User: What is the starting design, and how does it sit on its target?

The target is a fimbrial protein from Gammaproteobacteria: MKMSKKFLAGALIFSACSALSTVAQADNTITFNGIVSDTTCTATIDGGVTAIDMGTTSVADLKAYTFGAAKNFSFSLADCPTAEEGGNSVARVTFGGVSDTANSDYFKNQATDEPATGVAVALFDEAGNVMKNNEEGSDVDISSGAATIPFTVKMVKSGDADPTKGTVQTTVTYNVTYH

The starting antibody Fv is: VH: QVQLVQSGAEVKKPGSSVKVSCKASGGSKLDYAIGWVRQAPGQGLEWVGSVNFFVEYTNYARKFQGRVTITADKSSNIAYMELTSLRFEDTAVYYCARPLLTKRTPGNPKDYFGMDVWGQGTTVTVSS VL: QSALTQPPSASGSPGQSVTISCTGTYNNIIRYNSVSWYQQHAGKVPKLMIFEVNQRPSGVPDRFSGSKSGNTASLTVSGLQAEDEADYYCSSYDYSTREIVFGGGTKLTVL

Structure prediction before any mutation:
């Protein structure tokens, strides 16, 4: 029972739509919003931020290369029960959000104020594998009570139509499962 | 069909730096990671670090942290390894190599699967 | 000290089988199937012989086989031939340190 897998259910996670995002950027500015959930471990992104600024990517680059610039971030798990304390040895991270219409592996642009069209958001692990919407990532060793996992976010061309300039915002919920 | 061609041999003094290049040619555009492995004379293989060009993520062996920088120029398909504050024990052949890539799935951490293509090696000699 | 332990040498006569061991930890041998094996002839670059514990790249003879049991991976060379005389290295990914690790190498001599 102490060694059994424990799942956190019911964590309600919202984007940081607060006044903390006080700086408006020009066209092609991206904010990636993450939500910290309280689980068996304490999870943080880049030491406790609630948003990832993807910067800008030109329409021409998306048309020519499909993906925008890489923005790396760290997903940290801390205060996990150790194996000696009867805790789990493995965690897996899932990112979930509204699927992009053209490719359900990607996240839809949810910006409402001058939104870019033909643009979605993609997440990748450290090896460059896509973190598909609502699909568990690879095993993460948490037997010592902690882990740090690098992830990468990119803007991506969505569908066949040429992208248009505008804002890109998406809300992504993360969930951690224990095994 | 993928080939990795490395820069030529270097002779360096202790305390200096060396930068070794590795140019990829042929093969698929899916080849976007390079690893660096060294071998001192009469010794075994030792991983130095790796770069993934797509996510622009670099991972270094702890032993070399702070003295090594691995970079890549995607436009030219050239990866670089720079080692600073050279010591006598850094005398080695430095290889670049391409890791086999496969899809990562839950419960199956296939994020490293060996290196199937190797450069010819670059001999770095550190002597006074 | 190498994270993976190999015997420094092994030997066999032509036609025999030789097994080279590679001993590690839970996080680099037991937990996952990330072991690879390399052959290196003197003065040559390493060649990948086995990946994912027991898979052979195209062009590697089936007399080279890999396995693991507990914290030990093994490379078996059957039908030993003179050209099998080389150094052999195991390698794996350590999931706790996130590093690629190599064994110290085994010099295989064909008698």
């Amino acid at each position: 029972m102490k060694m059994s897998k424990k799942f956190l259910a019911g964590a309600l996670i919202f984007s940081a739509c607060s006044a903390l995002s006080t700086v408006a950027q020009a066209d092609n500015t991206i904010t990636f919003n993450g939500i910290v959930s309280d689980t068996t471990c304490t999870a943080t992104i880049d030491g406790g931020v609630t948003a990832i600024d993807m910067g800008t990517t030109s329409v021409a680059d998306l048309k020519a290369y499909t993906f925008g610039a890489a923005k790396n971030f760290s997903f940290s798990l801390a205060d996990c029960p150790t194996a000696e304390e009867g805790g789990n040895s493995v965690a897996r991270v899932t990112f979930g959000g509204v699927s992009d219409t053209a490719n359900s592996d990607y996240f839809k642009n949810q910006a409402t104020d001058e939104p870019a069209t033909g643009v979605a958001v993609a997440l990748f692990d450290e090896a460059g594998n896509v973190m598909k919407n609502n699909e568990e990532g690879s095993d993460v060793d948490i037997s010592s009570g902690a882990a740090t996992i690098p992830f990468t976010v990119k803007m991506v061309k969505s569908g066949d139509a040429d992208p248009t300039k505008g804002t890109v915002q998406t809300t992504v919920t993360y969930n951690v499962t224990y095994h | 069909q993928v080939q990795l061609v490395q820069s030529g041999a270097e002779v360096k003094k202790p305390g200096s730096s060396v930068k070794v290049s590795c140019k990829a040619s042929g093969g698929s555009k899916l080849d976007y990671a390079i690893g660096w492995v060294r071998q001192a004379p009469g010794q075994g293989l030792e991983w130095v670090g790796s770069v993934n060009f797509f996510v622009e993520y670099t991972n270094y062996a702890r032993k070399f942290q702070g003295r090594v920088t691995i970079t890549a120029d995607k436009s030219s398909n050239i990866a670089y390894m720079e080692l600073t504050s050279l010591r006598f024990e850094d005398t080695a052949v430095y290889y670049c190599a391409r890791p086999l890539l496969t899809k990562r799935t839950p419960g199956n951490p296939k994020d490293y699967f060996g290196m199937d293509v190797w450069g010819q090696g670059t001999t770095v000699t550190v002597s006074s | 000290q190498s994270a993976l332990t190999q015997p420094p040498s092994a030997s066999g006569s032509p036609g025999q089988s030789v097994t080279i061991s590679c001993t590690g930890t839970y996080n680099n041998i037991i937990r996952y199937n990330s072991v690879s094996w390399y052959q290196q002839h003197a003065g040559k670059v390493p060649k990948l012989m086995i990946f994912e514990v027991n898979q052979r790249p195209s062009g590697v003879p089936d007399r080279f086989s890999g396995s693991k049991s507990g914290n030990t991976a093994s490379l078996t060379v059957s039908g030993l031939q003179a050209e099998d005389e080389a150094d052999y290295y195991c390698s794996s990914y350590d999931y706790s340190t996130r590093e690629i690790v190599f064994g110290g190498g085994t010099k295989l001599t064909v008698l």

Model: All structures and outcomes here are computed predictions, with no assay behind them. H: and L: mark the antibody's heavy and light chains, target residues have no prefix, and numbering runs sequentially along each chain.

In CDR-H2, H:F54, H:V55 and H:Y57 cover a surface that includes F67, F124, P150 and T152. Arginines meet acidic target loops, pairing H:R104 with D125, L:R98 with E126 and L:R31 with D141. This design is the first running best.

User: What happens with H:R104G and L:R31L?

Model: The pair is expected to hurt badly. It removes the salt bridges to D125 and D141, along with L:R31's hydrogen bond to the S89 backbone. No reliable pose emerges, and neither edit can be blamed separately.

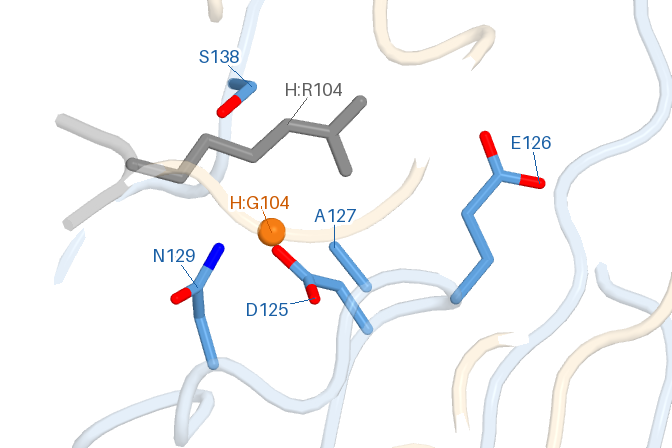
H:R104G is overlaid on the earlier pose near D125, E126 and S138, with the old side chain gray, the new one orange and target residues blue. Here and below, any dashes link polar atoms that lie close in one sampled model; a bond that most other predictions lack is treated as absent in the text.

User: And H:P109R with L:R31F?

Model: This variant is expected to help and becomes the running best. L:F31 trades the salt bridge and hydrogen bond for packing against V90, D139 and D141, suggesting that a broad ring suits this spot. H:R109 only grazes S138, where proline had no lasting contact. L:Y32 and L:R98 also gain hydrogen bonds to the backbones of D139 and T148.

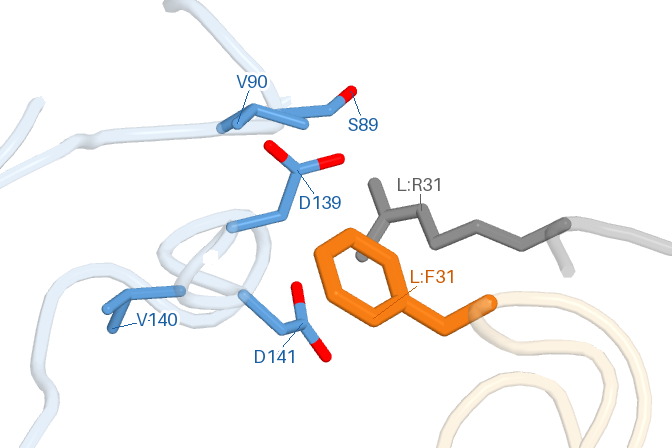
L:R31F is shown with S89, V90, D139 and D141.

User: What about H:V55I with L:F31R?

Model: Together they are expected to hurt considerably. H:I55 extends valine's packing from T152 to F124, E126 and G128. However, L:R31 gives up V90 and, although it pairs with D139, lies near the positively charged R92. The pose shifts and L:R98 loses P150. Repulsion may contribute, but the edits are not separated.

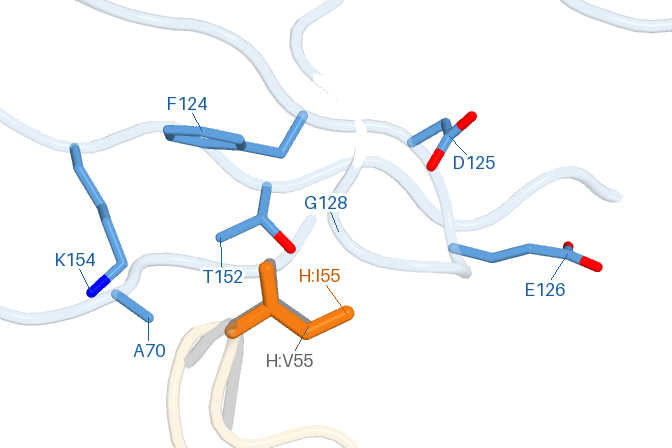
H:V55I is shown with F124, E126, G128 and T152.

User: How do H:L30R and H:R109D fare?

Model: They are expected to hurt greatly, leaving no dependable pose. H:L30 had no stable contact and H:R109 only brushed S138, so lost contacts explain little. Aspartate may be unwelcome near the acidic D125 and E136.

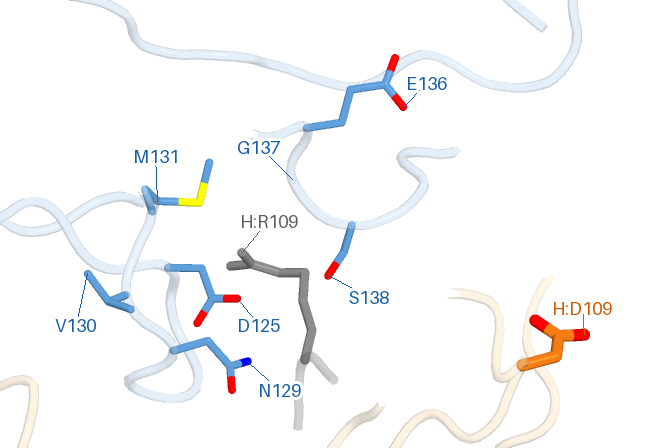
H:R109D is overlaid on the earlier pose near D125, E136 and S138.

User: Suppose the edits are H:E56Q, H:Y57D and L:R98F.

Model: That combination is expected to hurt severely, and its placement is uncertain. Previously, H:E56 rested against A70, while H:Y57 and L:R98 both lay against E126 and P150. Phenylalanine cannot reproduce the arginine's salt bridge to E126 or its side-chain hydrogen bonding, and aspartate replaces a ring with negative charge near E126. Either could matter.

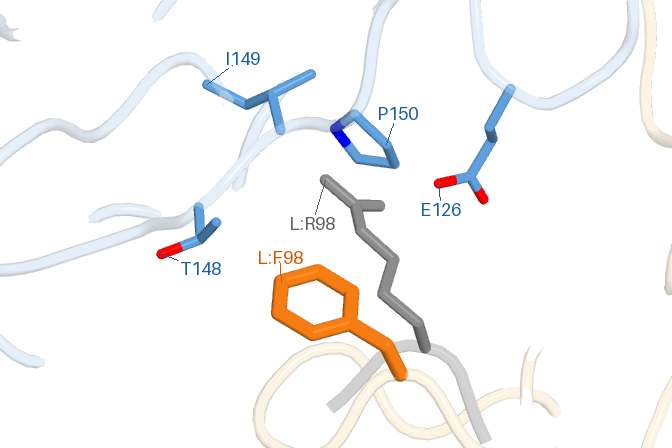
L:R98F is overlaid on the earlier pose near E126, T148 and P150.

User: What do H:R104K and H:Y112S do?

Model: They are expected to hurt. H:R104 only skims S138 in the running best, and lysine makes no lasting contact, nor does either residue at H:112. The pose moves, with H:R109 gaining a backbone hydrogen bond to N129 and H:V55 losing one to N72. The effect may be indirect, through the shape of CDR-H3.

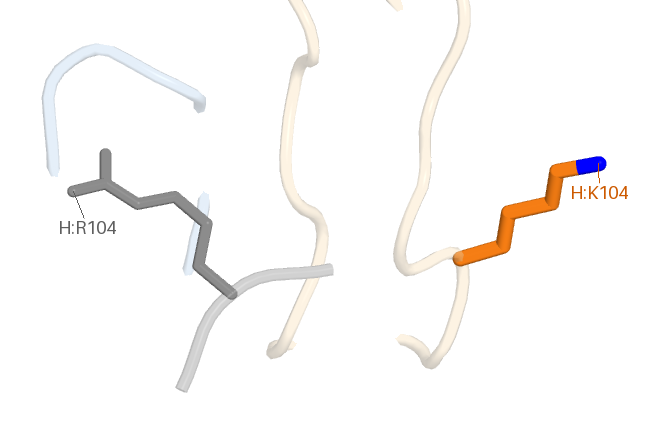
H:R104K is shown with the old binder overlaid on the new pose and no target residue near enough to draw.

User: How about H:E56I with L:N27D?

Model: This variant is expected to hurt. Glutamate's packing on A70 gives way to a glancing isoleucine contact with N72, and H:V55 loses its backbone hydrogen bond to N72. L:N27 lightly touched D141, so aspartate there brings two negative charges together, a plausible further cost.

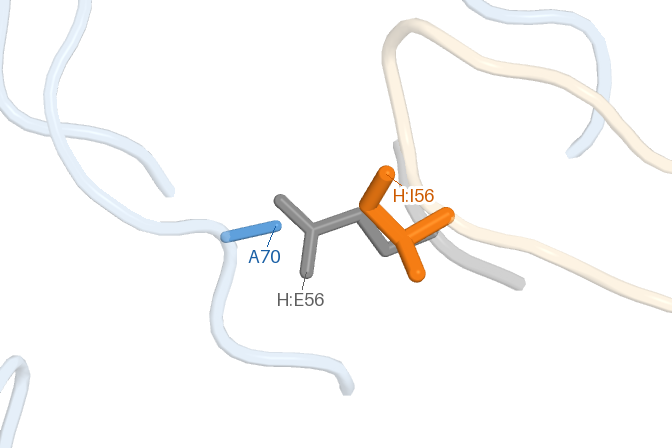
H:E56I is shown beside A70.

User: What comes of H:K29L, H:V55I and H:K110R?

Model: These are expected to help, and all three enter the running best. H:I55 keeps the backbone hydrogen bond to N72 and adds F124, E126 and G128 to its T152 contact, so its extra carbon seems to fill available space. H:E56 gains a hydrogen bond to the A70 backbone, and H:K74 no longer sits close to the like-charged K154. H:L29 stays out of contact, while H:R110 newly grazes N129. Credit is shared, but isoleucine now looks an unlikely cause of the earlier setback with L:F31R.

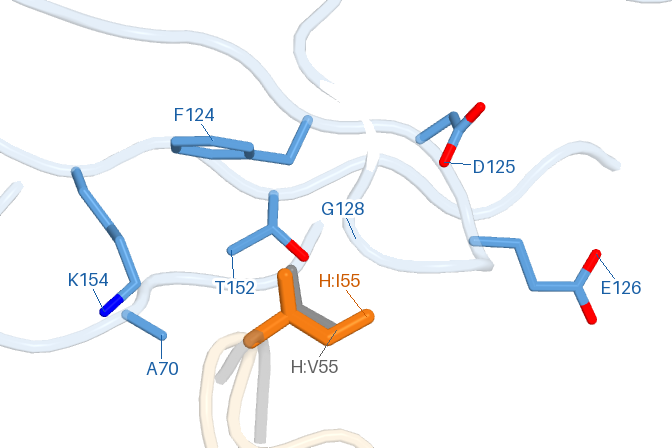
H:V55I is shown among F124, E126, G128 and T152.

User: And H:I55V, H:Y57F and H:R109P?

Model: The set is expected to hurt. Valine retreats to T152 alone, without the N72 hydrogen bond, and H:E56 loses its bond to A70. These losses apparently outweigh new packing, as H:F57 adds E126 to P150, H:P109 meets S138 where arginine had no stable contact, and L:Y95 reaches D141.

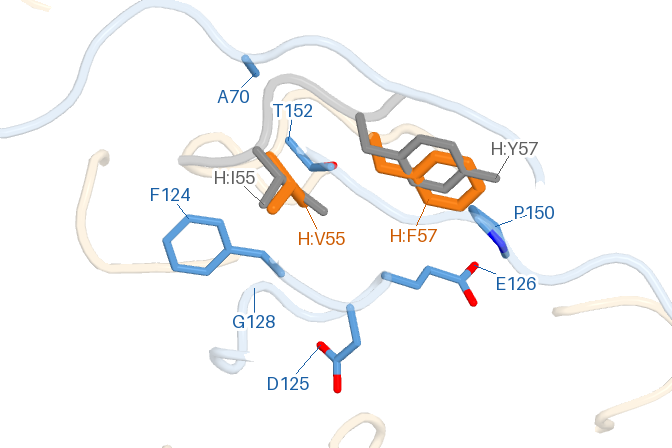
H:I55V and H:Y57F are shown with F124, E126, P150 and T152.

User: What if H:Y57F comes with L:N33D?

Model: That pairing is expected to help, giving a new running best. Phenylalanine rests against P150 as tyrosine did, so the hydroxyl seems dispensable. Neither residue at L:33 holds a target contact. The visible gain is at H:R104, which forms a salt bridge with E126 and packs against S138, though the edited residues' contacts do not explain why.

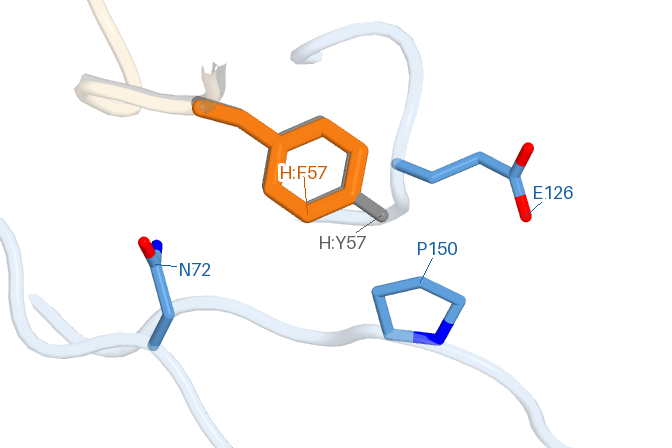
H:Y57F is shown with N72, E126 and P150.

User: What is the effect of H:M115F with L:F31R?

Model: They are expected to hurt a great deal. L:R31 swaps the ring's packing against V90, V140 and D141 for a salt bridge to D141, while H:115 remains off the interface. The pose shifts and H:R104 loses E126 and S138. New contacts from H:R109 to D125 and L:Y32 to D139 apparently do not compensate.

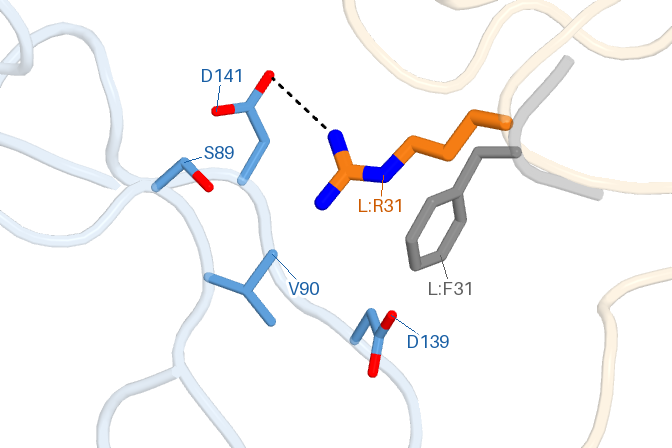
L:F31R is shown near V90, D139 and D141, with the old binder overlaid on the new pose.

User: How does a variant with H:F113Y, L:I30G and L:Y32G compare?

Model: It is expected to hurt. Glycine at L:32 loses tyrosine's hydrogen bond to the D139 backbone, and the other two positions have no firm contact before or after. Two glycines may also loosen CDR-L1. The binder moves, and H:R104 again lets go of E126 and S138.

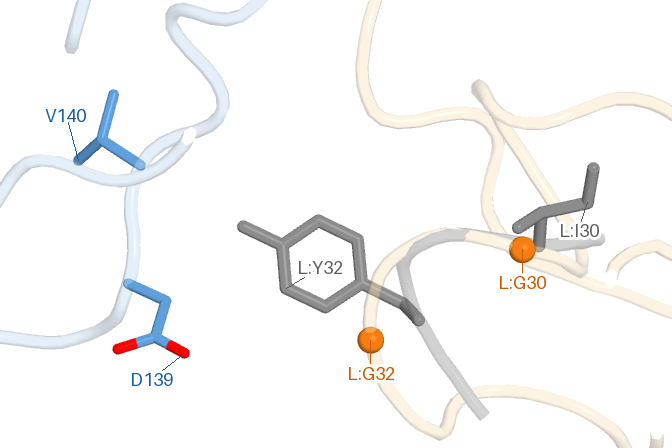
L:Y32G and L:I30G are shown with D139 and V140.

User: What about H:F54E with H:E56I?

Model: These are expected to hurt heavily, with no trustworthy pose. H:F54 lay against F67, F124 and K154, and a charged glutamate is probably a poor substitute beside two aromatic rings, even with a lysine nearby. Replacing H:E56 also puts its packing and hydrogen bond at A70 at risk.

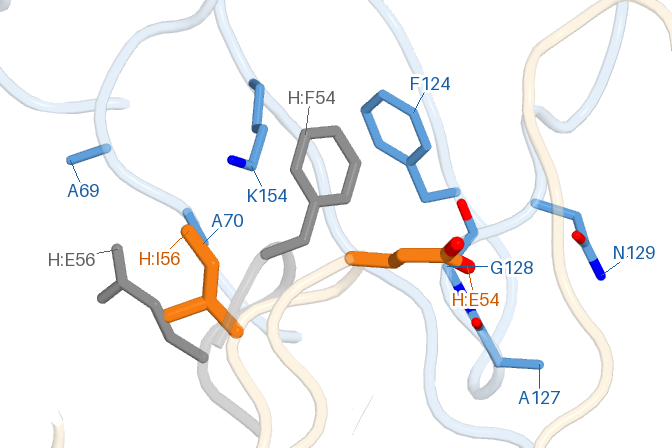
H:F54E and H:E56I are overlaid on the earlier pose near A70, F124 and K154.

User: And H:R104K with L:F31R?

Model: This pair is expected to hurt sharply. H:R104 spanned D125, E126, A127 and S138, with a salt bridge to E126, whereas lysine packs only against N129. L:R31 merely brushes S89, V90 and D141 where the ring packed. H:P106 also loses R92 and E136, and H:G107 its backbone hydrogen bond to D139. Positive charge alone seems insufficient at H:104, although lysine never appears as a lone edit.

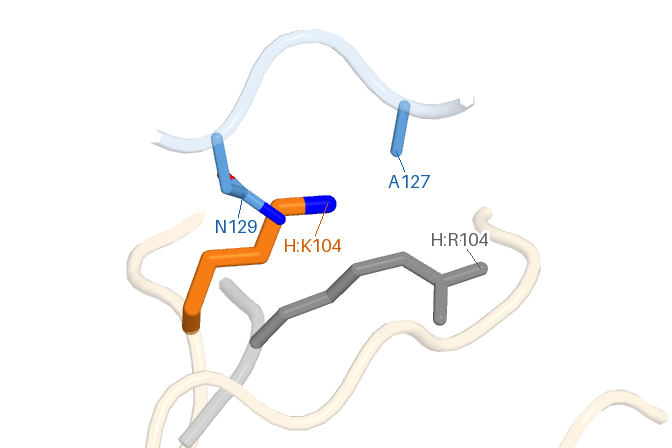
H:R104K is shown near A127 and N129, with the old binder overlaid on the new pose.

User: Which design is best overall?

Model: It carries H:K29L, H:V55I, H:Y57F, H:P109R, H:K110R, L:R31F and L:N33D. It is predicted to bind far better than the start, with a confidently modelled interface.

Its sequence is: VH: QVQLVQSGAEVKKPGSSVKVSCKASGGSLLDYAIGWVRQAPGQGLEWVGSVNFFIEFTNYARKFQGRVTITADKSSNIAYMELTSLRFEDTAVYYCARPLLTKRTPGNRRDYFGMDVWGQGTTVTVSS VL: QSALTQPPSASGSPGQSVTISCTGTYNNIIFYDSVSWYQQHAGKVPKLMIFEVNQRPSGVPDRFSGSKSGNTASLTVSGLQAEDEADYYCSSYDYSTREIVFGGGTKLTVL

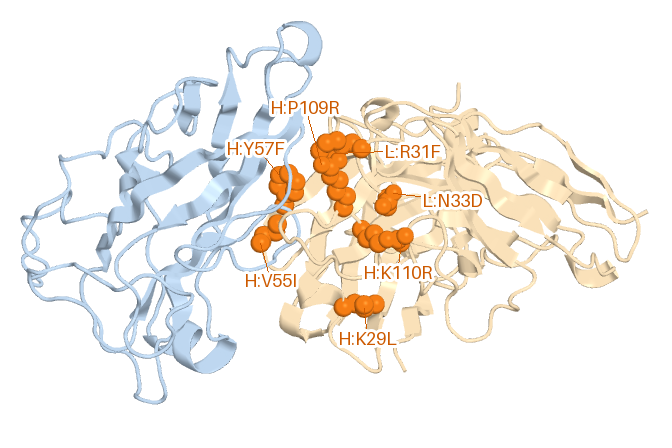
The final complex has the target in pale blue, the binder in pale orange and side chains that differ from the start as orange spheres.

User: What does this target want from a binder?

Model: The predictions favor a largely hydrophobic CDR-H2, with H:F54 against F67 and F124, H:I55 between F124 and T152, and an aromatic ring at H:57 over P150. H:E56 supplies a hydrogen bond to A70.

For the acidic loops they favor arginine, with H:R104 and L:R98 at E126 and H:R109 at D139. CDR-L1 does best with aromatics, L:F31 against V90 and V140 and L:Y32 bonded to the D139 backbone.

They disfavor arginine at L:31 despite its acidic neighbors, lysine or glycine at H:104, isoleucine at H:56, and acidic residues at H:54, H:57, H:109 or L:27. Every variant combines edits, so each single-position preference remains an inference.